Scientist: The target is a Cache 3/Cache 2 fusion domain-containing protein from Pseudomonadota: MKLNRALMLATLAVSASFAHAADPKATIADLDARLVKIGAARVDGTDTVAGKTVPAIFFGERKINNNFDVVDGIRKSHQATATVFVKDGDEFVRVSTNVLTPEGKRGVGTQLARNAAYESVSKGQQFCGPIDVLGTAFDACYNPIKDAGGKVIGASYIGHKK

The starting design is a 63-residue minibinder: MSAEEILDEIEKKLAKKNPKDAKEFKRLRKKLKKGGTKKEQERFAELLKEQGKNKEDFLHYFM

Folding the sequences together gives this model.
Amino acid sequence: MKLNRALMLATLAVSASFAHAADPKATIADLDARLVKIGAARVDGTDTVAGKTVPAIFFGERKINNNFDVVDGIRKSHQATATVFVKDGDEFVRVSTNVLTPEGKRGVGTQLARNAAYESVSKGQQFCGPIDVLGTAFDACYNPIKDAGGKVIGASYIGHKK
Amino acid sequence: MSAEEILDEIEKKLAKKNPKDAKEFKRLRKKLKKGGTKKEQERFAELLKEQGKNKEDFLHYFM
């Protein structure tokens, strides 16, 4: 009879554990899970992004360059900024984002700054931590995007504005 | 106007009015594209504010 009380308490605790506030590691895990659900990451050919010719990054058969469905879903679900980059030589170029310019256009075609996040994703490693952009604080995560051979072909990003 | 066009106009105006600030603005603009220190980022935000700009409109340009 005593086992039933412990089981009931564990069940209630598990239910309560699913209610939580924003978490950048959970947010980027959701972004990456949405991408991987489409298919395997790969580069094939090139595409024009904001007037710049860059490699075209795909998940499965879906080209991510200039496609905003996934990153917009992250804004809706997590109230977070989100971006997908493609690697172009030593640069990571923004090809999909939910961040808008002052004119209301997608902030694509620019490169990731050569900061700690750049160094981590270049080595195939995650970066999570606070970042400061012009005195505005974000809790951010960046993940490398790797092809089937383990080559870094891009990066994913999310940020929660503090 | 795009963030880049606005920053270009600020540089042009500063070059005429306050050449020392224009040189600092241009240096920081270039440096922050590569990643700057917290002090450099706050200084650039201060220069934007002095030009009557909202730094929130430029975050994406430096991210």

How does it sit?

Colleague: The structures and binding effects here are all computed, not measured. The binder's third and fourth helices surround the target's V133 and L134. Binder Q41 and K55 hydrogen-bond to the backbone there, while F44, A45, L59 and F62 cover L134. Binder E56 forms a salt bridge with target K161, H60 meets target V99, and the terminal M63 lies against target V133, F138 and Y157.

Scientist: With that as the reference, the first trial makes two mutations in the binder, M1→S and A45→E. M1 grazes target E103, and A45 rests on L134. Is binding improved or spoiled?

Colleague: It is predicted to suffer, and the binder has no reliable placement. A charged glutamate probably suits the greasy L134 poorly, though the two mutations can't be separated.

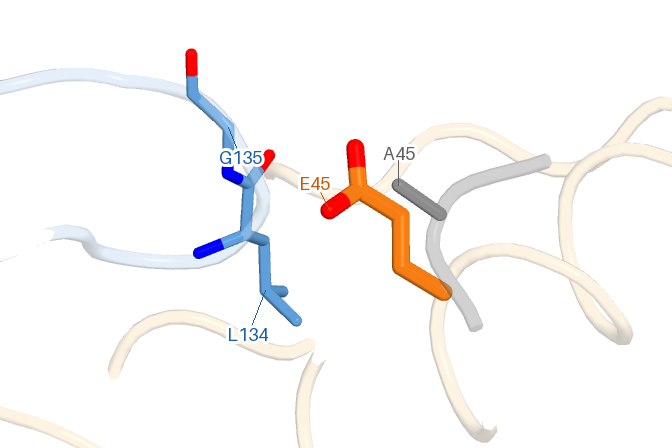
Binder A45→E near target L134 and G135, with the old side chain gray, the new one orange and target residues blue. The close-ups each come from a single predicted structure, whose polar contacts are dashed; the text counts only contacts that most of the models share.

Scientist: Next, Q41→R and M63→Q. Q41 bonds to the target backbone at D132 and L134, and M63 has its hydrophobic neighbours. True or false: this binds less tightly than the reference.

Colleague: True, as predicted, and the docking is uncertain. Arginine may be too long for that backbone site, or glutamine too polar to replace methionine.

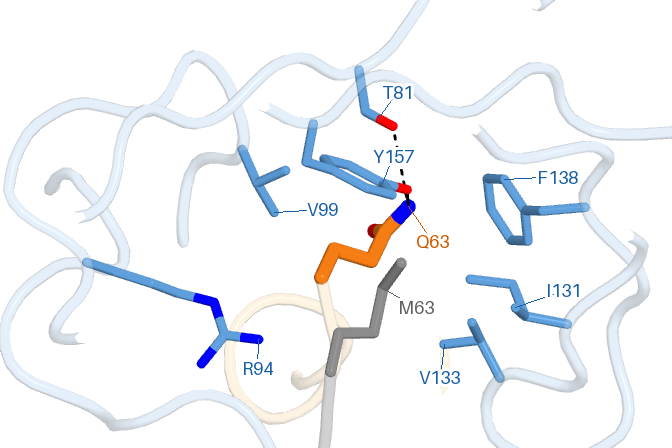
M63→Q among target R94, V133, F138 and Y157.

Scientist: From the same reference, Q41→N and H60→F, where H60 touches only target V99. Tighter, looser or the same?

Colleague: Much tighter in the prediction, so both mutations enter the reference. The shorter N41 keeps both backbone hydrogen bonds, and F60 spreads across target R94, V99, G107 and T110. Fuller nonpolar coverage plausibly helps, but either mutation could be responsible.

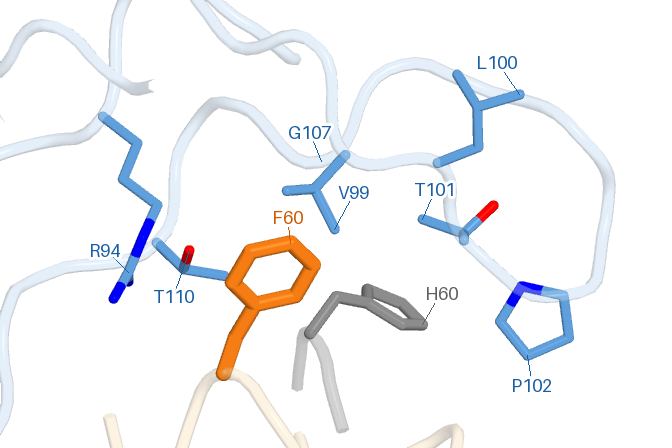
H60→F beside target R94, V99, G107 and T110.

Scientist: Now D57→S and L59→H in the fourth helix. D57 is near the like-charged target E103, and L59 lies on V133 and L134. Is affinity gained or lost?

Colleague: Predicted affinity falls sharply. S57 meets target P102 and H59 bonds to the V133 backbone, but the binder shifts, and N41 and K55 lose their bonds to the L134 backbone. That loss may outweigh any relief of charge repulsion.

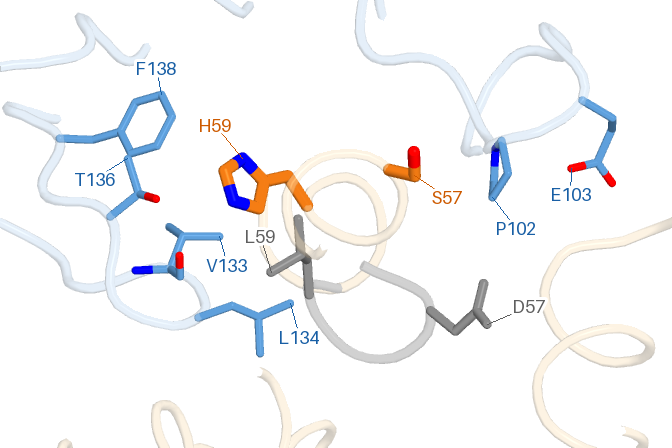
L59→H and D57→S with target P102, E103, V133 and L134.

Scientist: Take L59→I with M63→Q. L59 covers target V133 and L134, while M63 touches V133 and Y157 and bonds through its backbone to R94 and A113. How favourable does binding become?

Colleague: Far less favourable, by prediction. Q63 hydrogen-bonds to Y157 but lacks the A113 bond, I59 leaves L134, and F60 loses R94 and V99. The new polar contact seems poor compensation.

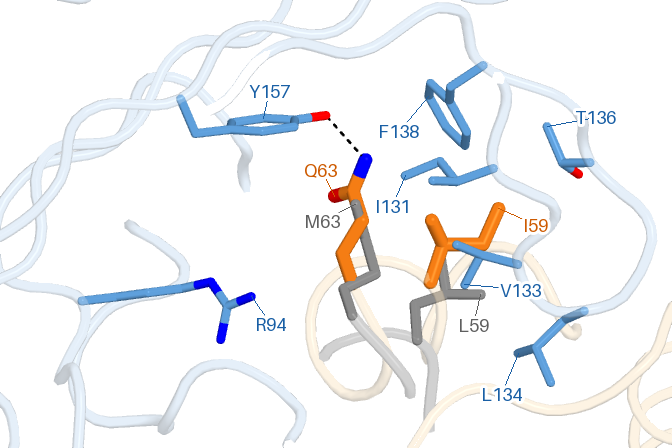
M63→Q and L59→I near target V133, L134, F138 and Y157.

Scientist: Does G36→F with E42→K help or harm binding? G36, in a loop, has no lasting target contact, and E42 just brushes G135.

Colleague: Neither, it is predicted, so the reference stays. F36 skims target A113 and K42 finds no steady partner. The binder moves, trading some N41 contacts for others elsewhere. Both positions seem peripheral.

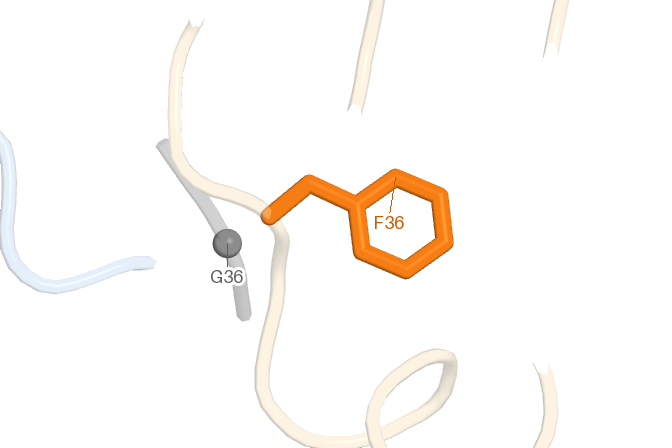
G36→F, with the old binder overlaid on the new pose and no target residue near enough to draw.

Scientist: Then F60→D and M63→V. F60 covers the target's V99 patch, and M63 lies on V133 and Y157. True or false: binding weakens.

Colleague: True, and the predicted loss is large, with no dependable pose. Aspartate puts charge where a ring lay, and valine has less reach than methionine, so two nonpolar contacts are probably compromised at once.

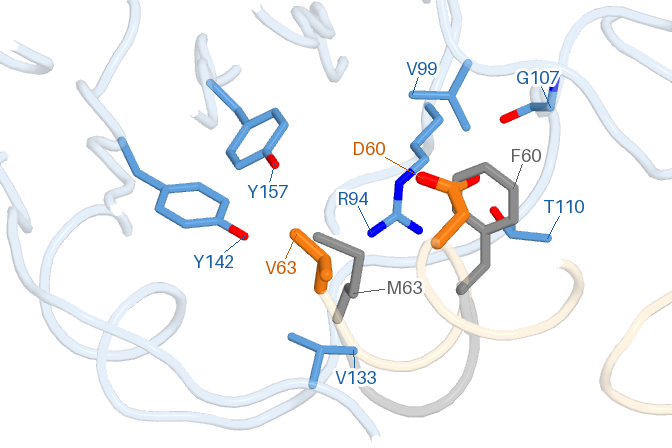
M63→V and F60→D with target R94, V99, V133 and Y157.

Scientist: Your verdict on N41→L and M63→E? N41 bonds to the backbone of target D132 and L134, and M63 sits against V133 and Y157.

Colleague: Far looser, as modelled, and the placement is unresolved. Leucine's side chain can't make those hydrogen bonds, and glutamate brings charge to a hydrophobic spot. Either could account for it.

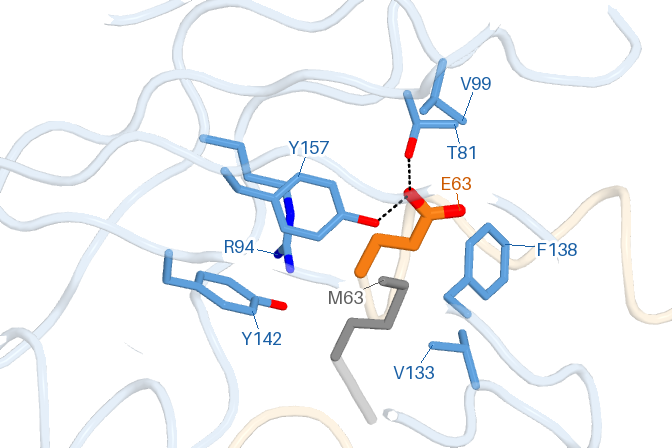
M63→E among target R94, V133, F138 and Y157.

Scientist: Does affinity rise or fall with G36→K and D57→N? G36 has no regular partner, and D57 is close to target E103.

Colleague: It is expected to fall. K36 stays free and N57 touches target P102. The binder shifts, costing N41 its bond to L134 and F60 its contact with R94. Again, removing the like charge brings no evident benefit.

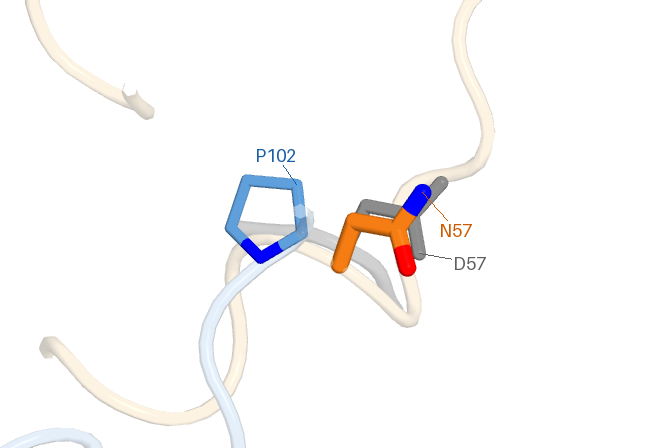
D57→N by target P102, with the old binder overlaid on the new pose.

Scientist: How do F44→Y and M63→I affect binding? F44 leans on target L134, and M63 bonds to R94 and A113.

Colleague: It becomes much less favourable in the prediction. Y44 keeps L134, but I63 settles differently, reaching target T81 and V99 and bonding to T83 instead. N41 loses its L134 bond. Perhaps the branched side chain reseats the whole binder.

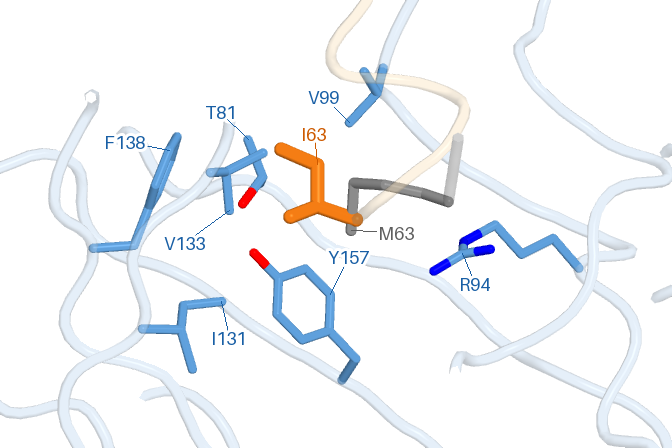
M63→I near target T81, V99, F138 and Y157, with the old binder overlaid on the new pose.

Scientist: Are L48→I and L59→Q better or worse for binding? L48 only grazes target L134, while L59 rests on it and on V133.

Colleague: Predicted binding is about level, and the reference stands. I48 has no steady contact and Q59 keeps V133. In a shifted pose, binder A3 and I6 reach target P102, possibly offsetting losses at N41. So position 59 can accept a polar side chain.

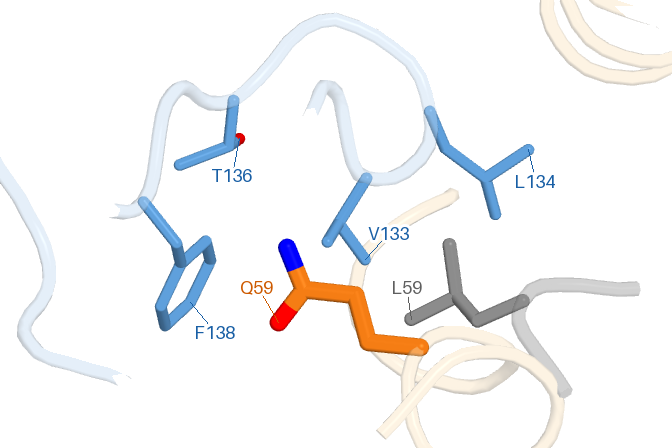
L59→Q beside target V133, L134, T136 and F138.

Scientist: F44→L and A45→F change two residues that touch target L134. True or false: this variant binds less tightly.

Colleague: True, by a wide predicted margin. F45 touches L134, but L44 doesn't, and N41 slips off D132 and V133 as the binder moves. Shifting the bulk along by one position probably spoils the fit around L134.

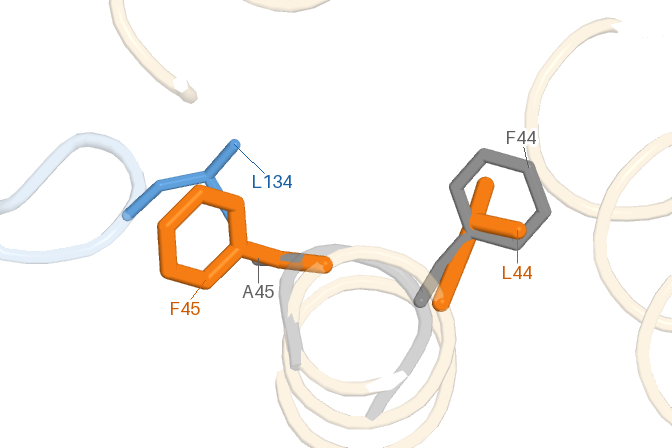
A45→F and F44→L at target L134, with the old binder overlaid on the new pose.

Scientist: Tighter, looser or unchanged with E56→Y and M63→L? In this reference E56 just skims target P102, and M63 contacts V133, Y157, R94 and A113.

Colleague: The prediction is much looser. Y56 meets target T136, while L63 leaves V133 and bonds to T83 in place of R94 and A113. That resembles the isoleucine arrangement, hinting that branching displaces this end.

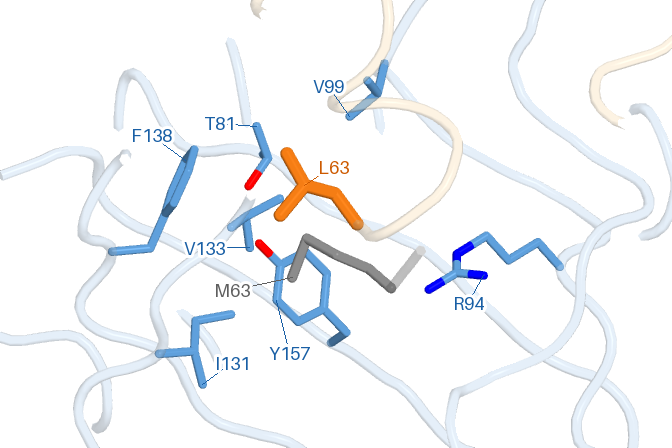
M63→L near target V99, F138 and Y157, with the old binder overlaid on the new pose.

Scientist: Pair M63→L instead with F58→L, where F58 lightly touches target L134. Does affinity go up or down?

Colleague: Down in the prediction, though less steeply. L58 contacts L134 and L63 keeps V133, but again bonds to T83, and N41 loses D132. The shared leucine is a suspect, although it is never tested alone.

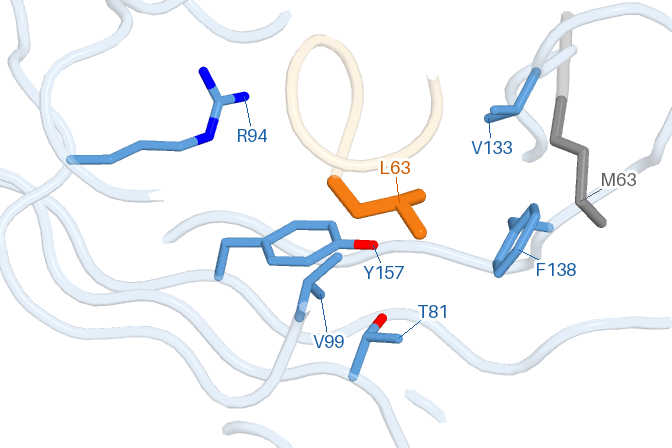
M63→L among target V99, V133, F138 and Y157, with the old binder overlaid on the new pose.

Scientist: What do L59→W and M63→Y do to binding? Both original residues touch target V133, with L59 also on L134 and M63 on Y157.

Colleague: Computed binding is far less favourable. W59 extends to target T136, F138 and K161, and Y63 hydrogen-bonds to Y157, yet N41 loses D132 and V133. Two large rings may crowd the site despite touching more of it.

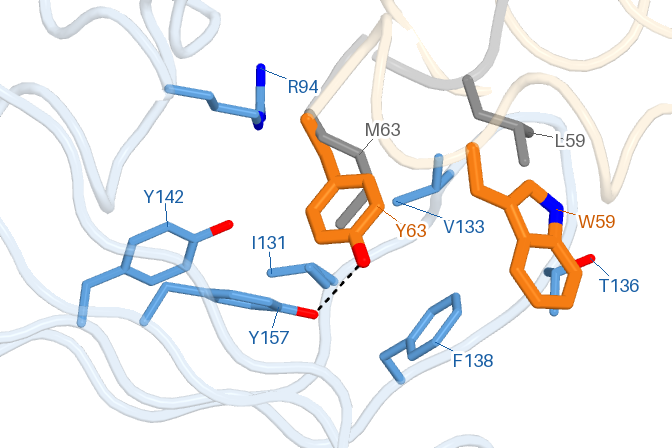
M63→Y and L59→W around target V133, T136, F138 and Y157.

Scientist: Do F44→Y and F60→M improve or spoil binding? F44 lies on target L134, and F60 on R94, V99, G107 and T110.

Colleague: They are predicted to improve it, and both join the reference. Y44 keeps L134, and M60 keeps all but T110. Binder E56 and L59 regain target T136, and M63 regains F138. Flexible methionine may let the helix settle, though neither mutation is isolated. Evidently Y44 need not be harmful, which casts more suspicion on the earlier I63.

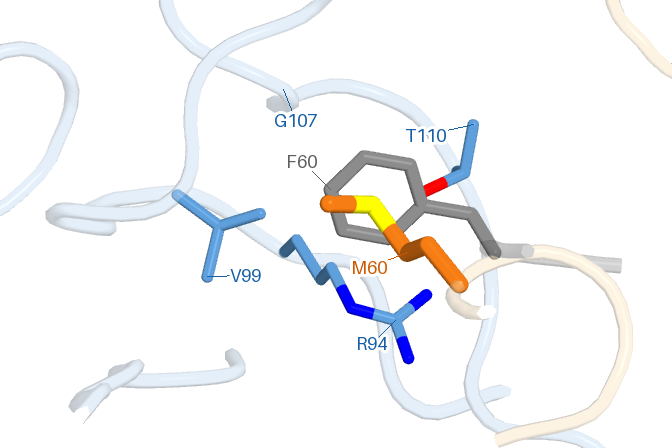
F60→M with target R94, V99, G107 and T110.

Scientist: Now K38→I and K55→R. K38 brushes target D132, while K55 lies along L134 and bonds to its backbone and to T136. True or false: binding is weaker.

Colleague: True, much weaker by prediction, with no trustworthy docking. Arginine keeps the charge, but its broad tip may not fit lysine's hydrogen-bonding site. Losing the positive charge near D132 could also matter.

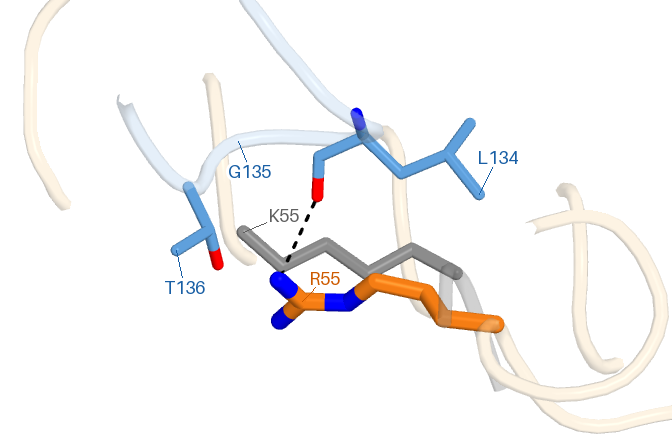
K55→R beside target L134, G135 and T136.

Scientist: And the verdict on N41→M with D57→K? N41 bonds to the target's L134 backbone, and D57 rests on P102.

Colleague: Much looser, as predicted. M41 moves to target P130, K57 hardly reaches P102, and in the shifted pose E56 loses T136 and its K161 salt bridge. Methionine can't replace the amide's hydrogen bond, which may have held the binder in register.

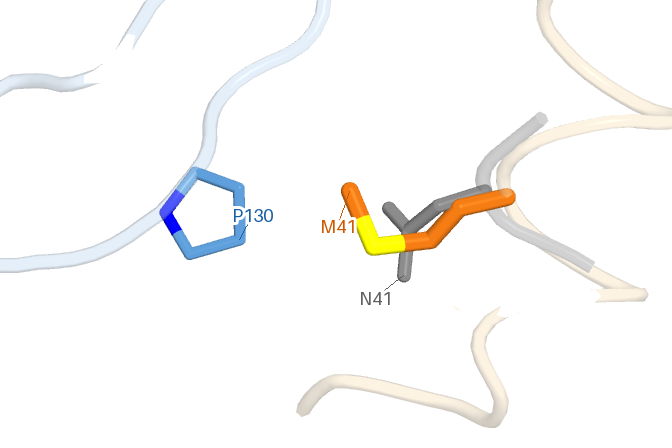
N41→M near target P130, with the old binder overlaid on the new pose.

Scientist: Which design comes out best overall?

Colleague: The one carrying Q41→N, F44→Y and H60→M, with a confidently modelled interface and far better predicted binding than the start: MSAEEILDEIEKKLAKKNPKDAKEFKRLRKKLKKGGTKKENERYAELLKEQGKNKEDFLMYFM

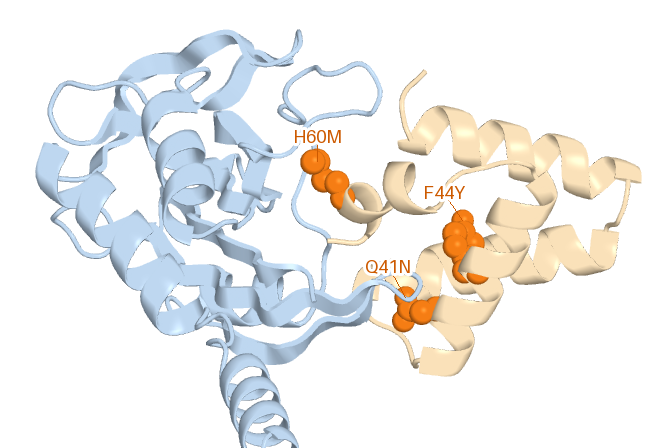
The final complex, with the target pale blue, the binder pale orange and side chains that differ from the start as orange spheres.

Scientist: So what does this target want from a binder?

Colleague: The predictions favour surrounding its L134 with nonpolar side chains while hydrogen-bonding to the backbone there. On the binder, that means a short amide at 41, lysine at 55, an aromatic at 44 beside a small residue at 45, and F62. E56 adds bonds to target T136 and K161. Leucine suits 59, though glutamine is tolerated. Methionine or phenylalanine at 60 covers the target's V99 patch, and methionine at 63 fits against V133, F138 and Y157.

Since mutations come in pairs, individual blame is tentative. Still, the predictions disfavour acidic residues at 45 and 60, long or nonpolar replacements at 41, arginine at 55, and every replacement tried for D57 or M63. Extra contacts tend not to pay when they disturb the hold around target L134.